Our target is YrrB, a bacterial protein built from helical TPR repeats. The site spans several helices and loops, and mixes nonpolar and charged side chains.

Here is the target sequence: MESFEELVSRGEEALAQGAWHRAEECFRDAVALRPTSAHAHSRLGVALARQGRYEEALASFREALQLDPLYAPAYCNIGTVHGERGELEEAVRAYRKALELDPDYAVAHQNLAAVYKRLGRYEEFVRHMKRATRLAARGPRVAGRPGCLVTLLAAGAFLWWGR

And here is the starting binder, a nanobody: DVQLVESGGGLVHPGGSLRLSCAASGRTDGIRATGWFRQAPGKDREFVAAIIRISGTTYYADSVQGRFTISRDNDKNSVYLQMNSLKPEDTAVYYCAAKARVISGGRDEYQYYWGRGTQVTVSS

Modelled complex:
Amino acid sequence: MESFEELVSRGEEALAQGAWHRAEECFRDAVALRPTSAHAHSRLGVALARQGRYEEALASFREALQLDPLYAPAYCNIGTVHGERGELEEAVRAYRKALELDPDYAVAHQNLAAVYKRLGRYEEFVRHMKRATRLAARGPRVAGRPGCLVTLLAAGAFLWWGR
Amino acid sequence: DVQLVESGGGLVHPGGSLRLSCAASGRTDGIRATGWFRQAPGKDREFVAAIIRISGTTYYADSVQGRFTISRDNDKNSVYLQMNSLKPEDTAVYYCAAKARVISGGRDEYQYYWGRGTQVTVSS
Repeated sequence: MESFEELVSRGEEALAQGAWHRAEECFRDAVALRPTSAHAHSRLGVALARQGRYEEALASFREALQLDPLYAPAYCNIGTVHGERGELEEAVRAYRKALELDPDYAVAHQNLAAVYKRLGRYEEFVRHMKRATRLAARGPRVAGRPGCLVTLLAAGAFLWWGR
Repeated sequence: DVQLVESGGGLVHPGGSLRLSCAASGRTDGIRATGWFRQAPGKDREFVAAIIRISGTTYYADSVQGRFTISRDNDKNSVYLQMNSLKPEDTAVYYCAAKARVISGGRDEYQYYWGRGTQVTVSS
């Protein structure tokens, strides 16, 4: 039997390889072992969202927030679902909530910038892109995202999922 | 770097009230939010309530909504939980938790700091 940590790790590997269904299975098993983990519920939501199952993903993110309402990645991921669905003002509100909880959340700044650019709000786009760039330049941490360098090159082109 | 001390726990009858306090010390300028979790015997720790330091926005678990009120005093670096209409199901160890930035070490994200807990017992 795999441990919770092993299941989460395998789920992350599956996400990185684009194996969305396999990631979903790993994260469902992780949730079954530790149903009070906001992290596991949020990662399950990402796997579901990558399959286009947005309502199920949102339900998973909301479960994470019931377990820990201060869990910034869930708000960021809710924002990304809204952004993928073209619901830009809802995306702005969700990303700003993530930033209230963690002002140094580079992914949320990057994504909020992308949404502001799509809204034609270029001053806000530049402000948040600069902040995301400064945060990426401080050195990597935990997010483990190679995307820090990609942020500079893809300025506002993509929305990213929070960990 | 952040130290949290809970007080105010005790024994009360159903329907009674208690007020919990959580005083923060150390590097408190990095605190973004402070709140309460509780753990009953044999159960997982569960979220109770939290307040965002800057905005004052509050969050409550469904099971305590309308009965508990969280408040803050930023000048004293303290957070309070007023618990009214207490039920036997509220019996637990209540832990203060602060979401704060790590000051040193290799971490660059917010994490929880925890108090030692204070016992609340609601019994006839």

Residues are numbered sequentially along each chain, not by an antibody scheme, and every mutation is in the nanobody. All structures and binding outcomes here are computed, and none has been measured. We compare each variant with the current lead, initially the starting design.

We begin with Tyr59Ile/Tyr110His. In CDR2, Tyr59 touches target Pro69 and Leu70 and hydrogen-bonds to Lys97; in CDR3, Tyr110 lies against target Asp102 and Pro103. Predicted binding is essentially unchanged. The replacements keep only Pro69 and Asp102, respectively, but the nanobody shifts and makes other CDR2 contacts, which may compensate.

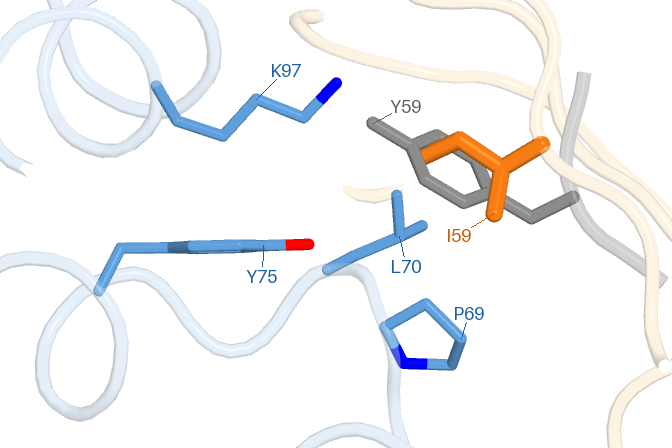
Tyr59Ile, with the old side chain in gray, the new in orange, and target Pro69, Leu70, Tyr75 and Lys97 in blue. Only one of the repeated predictions is pictured each time, with dashes for its possible hydrogen bonds; the text follows the consensus of the predictions, so the two can differ.

Thr57Asp changes a CDR2 residue that only grazes target Lys97 and Glu100. It is predicted to strengthen binding, and becomes the current lead. Asp57 forms a salt bridge with Lys97, which apparently outweighs having negative Glu100 nearby. The binder's Asp108 also gains a salt bridge to target Arg138.

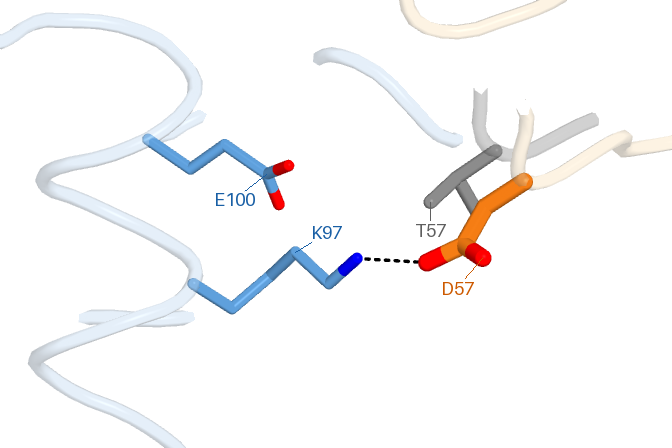
Thr57Asp beside target Lys97 and Glu100.

Now take Lys99Leu/Ser104Leu/Tyr110Leu, all in CDR3. Lys99 hydrogen-bonds to the backbone of target Leu70, Ser104 has no lasting partner, and Tyr110 meets target Asp102 and Pro103. Predicted binding stays level, so the lead stands. Leu99 trades the hydrogen bond for nonpolar contact with Leu70, Leu104 finds no steady partner either, and Leu110 keeps only Asp102.

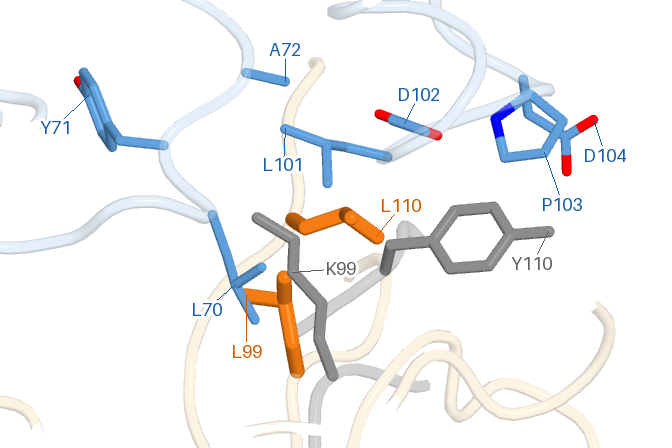
Lys99Leu and Tyr110Leu near target Leu70, Asp102 and Pro103.

Lys99Leu/Tyr110Pro replaces the same lysine at target Leu70 and tyrosine at Asp102 and Pro103. This variant is predicted to bind more tightly, and we carry both mutations forward. Leu99 now rests against target Leu101, and Pro110 against Asp102. Pairing leucines may help, and proline may stiffen the loop, but neither mutation is tested alone.

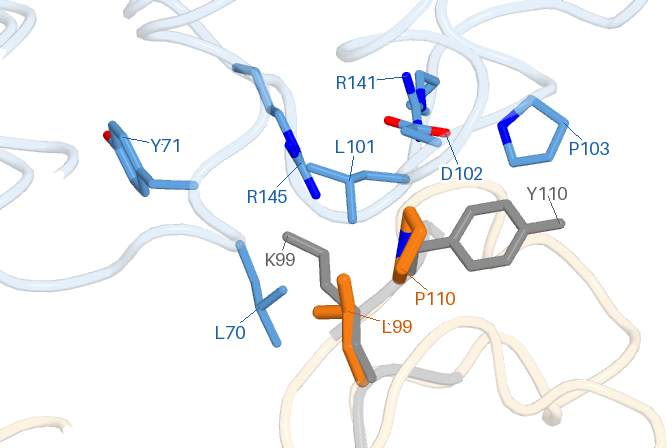
Lys99Leu and Tyr110Pro near target Leu70, Leu101 and Asp102.

Ser55Asn alters a CDR2 serine that hydrogen-bonds to target Glu100. The mutation is predicted to weaken binding, and we leave it behind. Asparagine makes that bond too, so the contacts don't explain the loss.

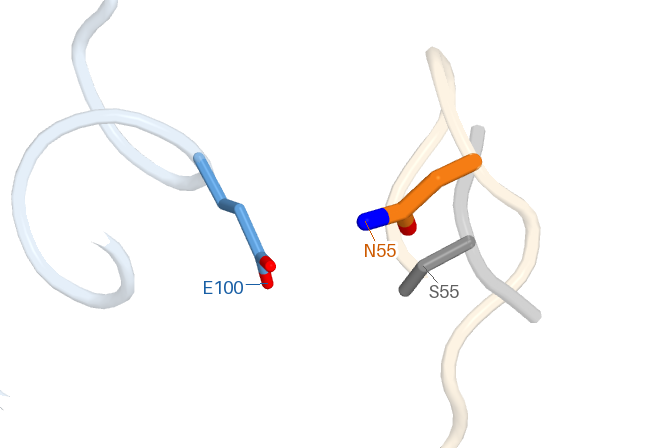
Ser55Asn beside target Glu100.

Consider Asp108Ser/Glu109Ser/Tyr112Glu in CDR3. The two acids form salt bridges with target Arg138 and Arg145, respectively, while Tyr112 lies against target Leu70 and hydrogen-bonds to Asp68. The variant is predicted to bind far more weakly, with no reliable placement on the target. Lost salt bridges or a new acid facing Asp68 could be responsible.

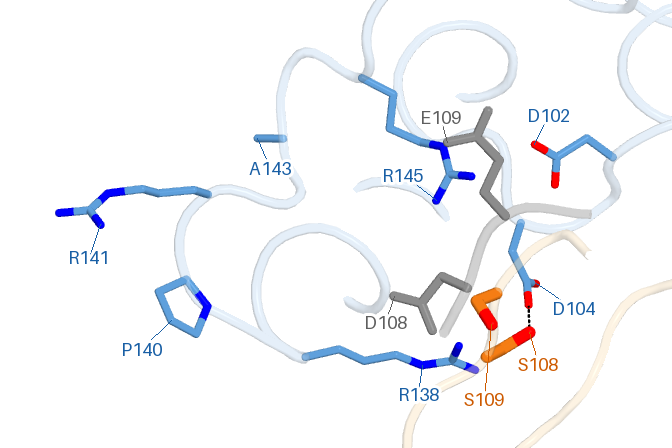
Asp108Ser and Glu109Ser near target Arg138, Arg141 and Arg145.

Tyr112Ala changes only that tyrosine, the partner of target Asp68 and Leu70. It is predicted to weaken binding sharply, again leaving no trustworthy complex. Alanine offers neither the reach nor the hydrogen bond, so this position seems to be an anchor.

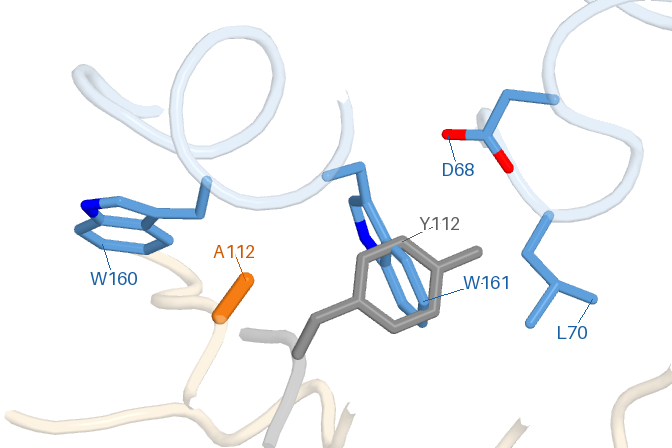
Tyr112Ala near target Asp68 and Leu70.

In Tyr59Phe/Arg107Gln, the tyrosine contacts target Pro69 and Lys97, and the CDR3 arginine touches target Val142. Predicted binding holds steady, and we keep the lead. Phe59 loses the Lys97 hydrogen bond but covers Pro69 and Leu70, while Gln107 just brushes Val142. The tyrosine's hydroxyl looks dispensable.

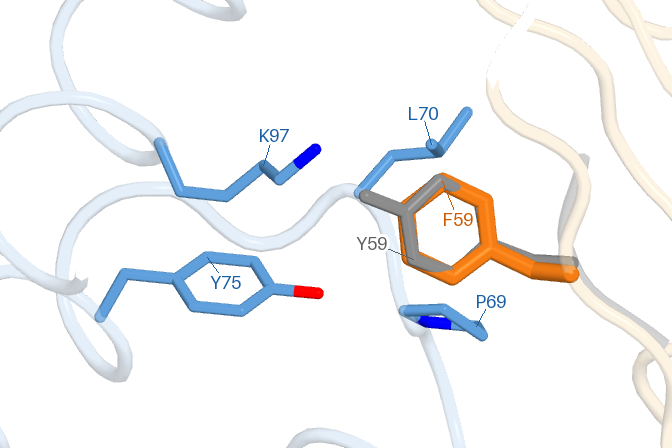
Tyr59Phe among target Pro69, Leu70, Tyr75 and Lys97.

Arg32Thr/Ile54Ser/Glu109Ser spans all three CDRs. Arg32 touches target Pro103 and hydrogen-bonds to the Glu100 backbone, Ile54 has no consistent contact, and Glu109 meets target Arg141, Ala143 and Arg145, forming a salt bridge with the last. Together the mutations are predicted to strengthen binding, giving us a new lead. Thr32 hydrogen-bonds to the backbone of target Leu101 and nestles against Leu101 and Pro103. Ser54 skims Glu100, and Ser109 still touches Arg145. The threonine's close fit may help, though we cannot divide the credit; the Glu109 salt bridge is evidently not essential.

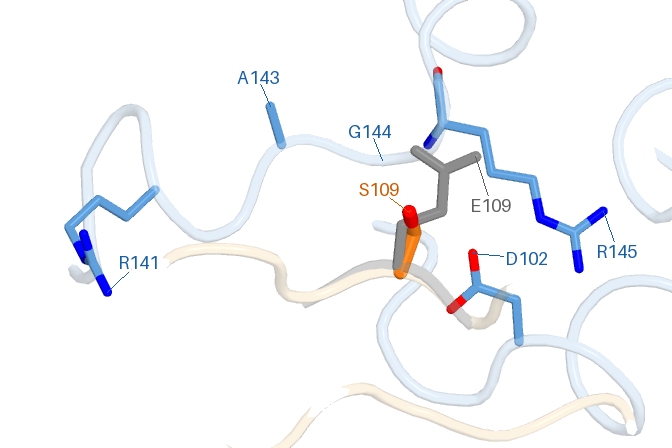
Glu109Ser near target Arg141, Ala143 and Arg145.

Pro110Thr replaces the proline resting on target Asp102. Predicted binding is about the same, so proline stays. Threonine adds a hydrogen bond to Asp102, and Ser54 adds one to target Glu100, but Ser109 loses target Arg145. Extra hydrogen bonds need not bring a net gain.

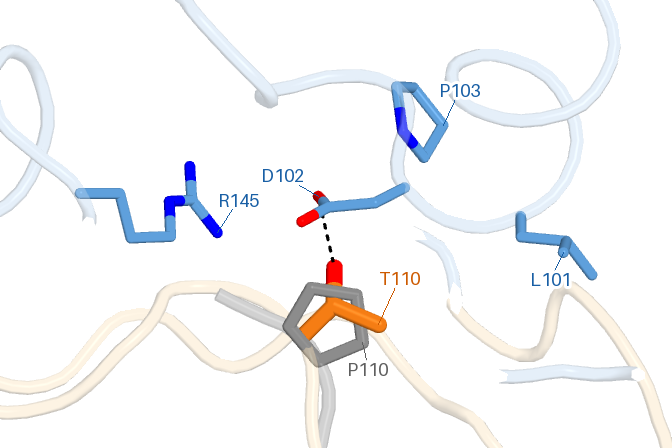
Pro110Thr near target Asp102 and Arg145.

Arg107Asp/Pro110Thr/Tyr112Arg changes an arginine now without a steady partner, the proline at target Asp102, and the tyrosine at target Asp68 and Leu70. We see no real change in predicted binding, and the lead remains. Asp107 hardly reaches the target, and Thr110 again bonds to Asp102. Arg112 forms a salt bridge with Asp68 and hydrogen-bonds to the Leu70 backbone, plausibly standing in for tyrosine by engaging the same partners.

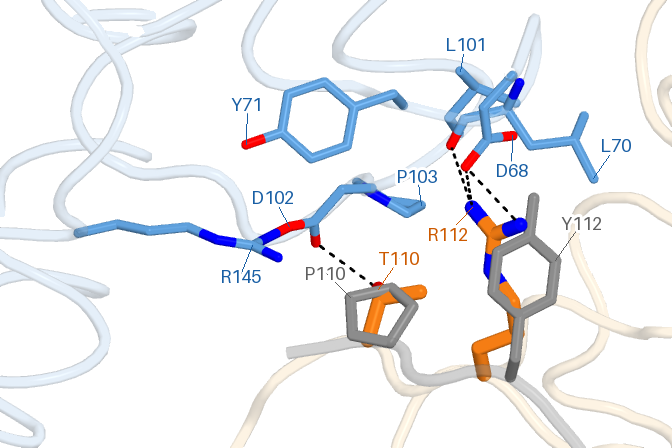
Pro110Thr and Tyr112Arg near target Asp68, Leu70 and Asp102.

With Ala50Trp/Tyr112Arg, we change a CDR2 alanine against target Leu70, along with the tyrosine at Leu70 and Asp68. This pair is predicted to bind much more weakly, and no dependable pose emerges. Since Arg112 was tolerated in other company, suspicion falls on the bulky tryptophan crowding Leu70.

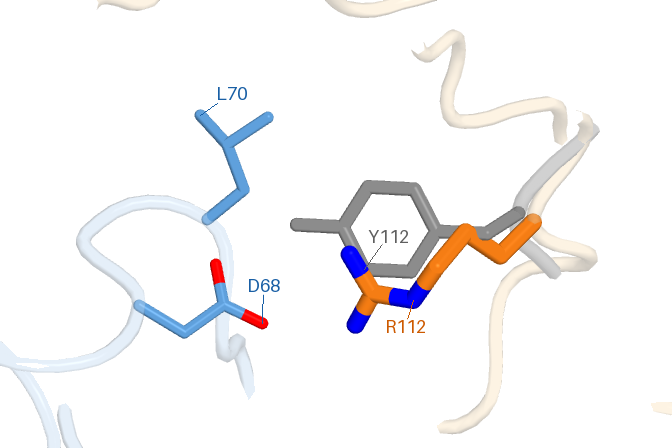
Tyr112Arg overlaid on the lead's pose, near target Asp68 and Leu70.

Next is Tyr59Arg/Asp108Glu/Tyr112Asp. Tyr59 contacts target Pro69 and Lys97, Asp108 now only grazes target Arg141 and Val142, and Tyr112 holds target Asp68 and Leu70. The combination is predicted to weaken binding severely, with no credible complex. Like charges may be to blame, with Arg59 approaching Lys97 and Asp112 approaching Asp68, though losing Tyr112 could suffice.

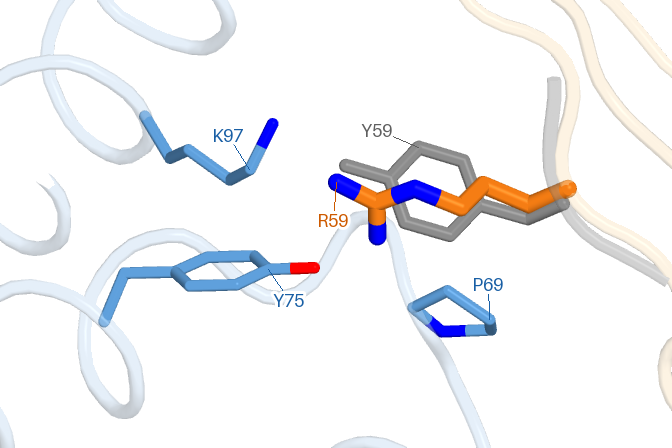
Tyr59Arg overlaid on the lead's pose, near target Pro69, Tyr75 and Lys97.

Thr32Ser/Ser55Asp alters the CDR1 threonine at target Leu101 and Pro103, and the serine bonded to target Glu100. The variant is predicted to bind more weakly, and is dropped. Ser32 keeps Leu101 but loses Pro103. Asp55 forms a salt bridge with target Lys97, yet puts negative charge where serine bonded to Glu100. Either change could be costly.

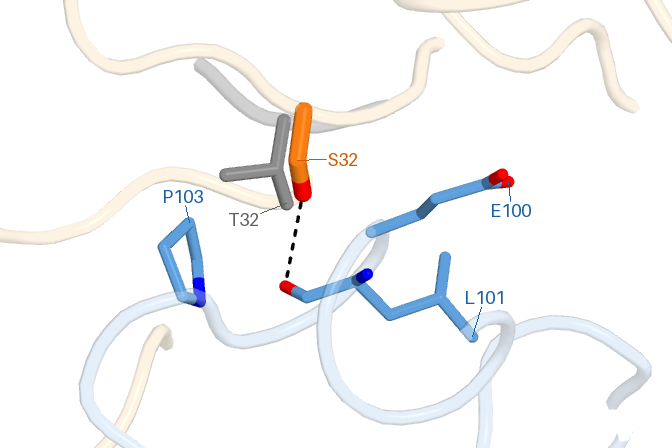
Thr32Ser beside target Glu100, Leu101 and Pro103.

Ala33Met replaces a CDR1 alanine that sits against target Leu70. It is predicted to weaken binding greatly, and the nanobody has no convincing placement. Methionine is nonpolar too, so the likely problem is lack of room.

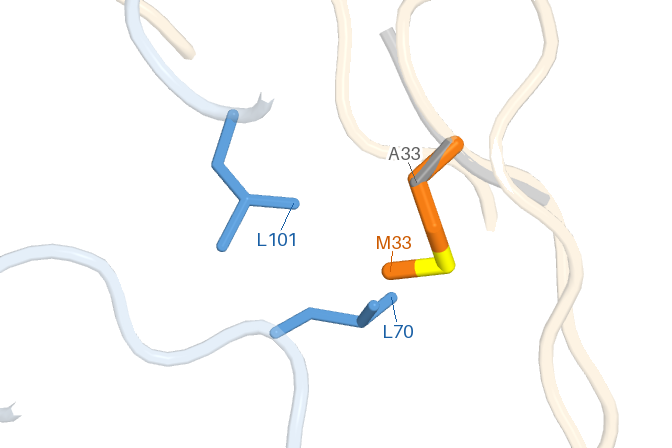
Ala33Met overlaid on the lead's pose, near target Leu70 and Leu101.

Ala33Phe/Asp57Glu changes that alanine at target Leu70 and the aspartate paired with target Lys97. This variant is predicted to bind far more weakly, also without a reliable pose. Glutamate preserves the charge, so crowding by phenylalanine is the likelier cause, as with methionine.

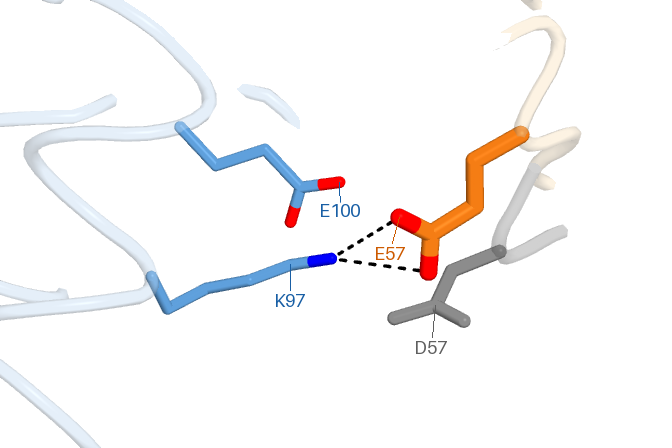
Asp57Glu beside target Lys97 and Glu100.

The best design therefore carries Arg32Thr/Ile54Ser/Thr57Asp/Lys99Leu/Glu109Ser/Tyr110Pro. It is predicted to bind far more tightly than the starting nanobody, with a confidently modelled interface.

Its sequence is: DVQLVESGGGLVHPGGSLRLSCAASGRTDGITATGWFRQAPGKDREFVAAIIRSSGDTYYADSVQGRFTISRDNDKNSVYLQMNSLKPEDTAVYYCAALARVISGGRDSPQYYWGRGTQVTVSS

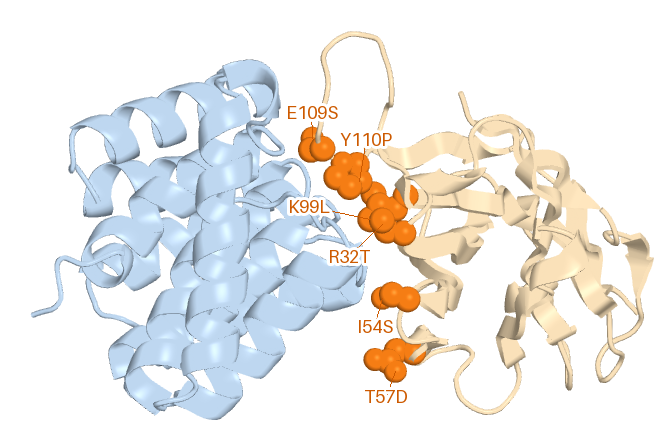
The final complex, with the target in pale blue, the binder in pale orange and the changed side chains as orange spheres.

So what does this target want? Around its Leu70, the predictions favor small side chains at binder positions 33 and 50, and tyrosine at 112, which also reaches target Asp68; arginine can substitute there in at least one setting. They favor aspartate at 57 to meet target Lys97, and serine at 55 beside target Glu100. Around target Leu101, Asp102 and Pro103, they favor Thr32, Leu99 and Pro110, each adopted alongside other mutations, though threonine serves about as well at 110. Position 59 appears to accept several side chains able to cover target Pro69.

The predictions argue against bulk at 33 and probably 50, alanine or probably an acid at 112, and asparagine or possibly aspartate at 55.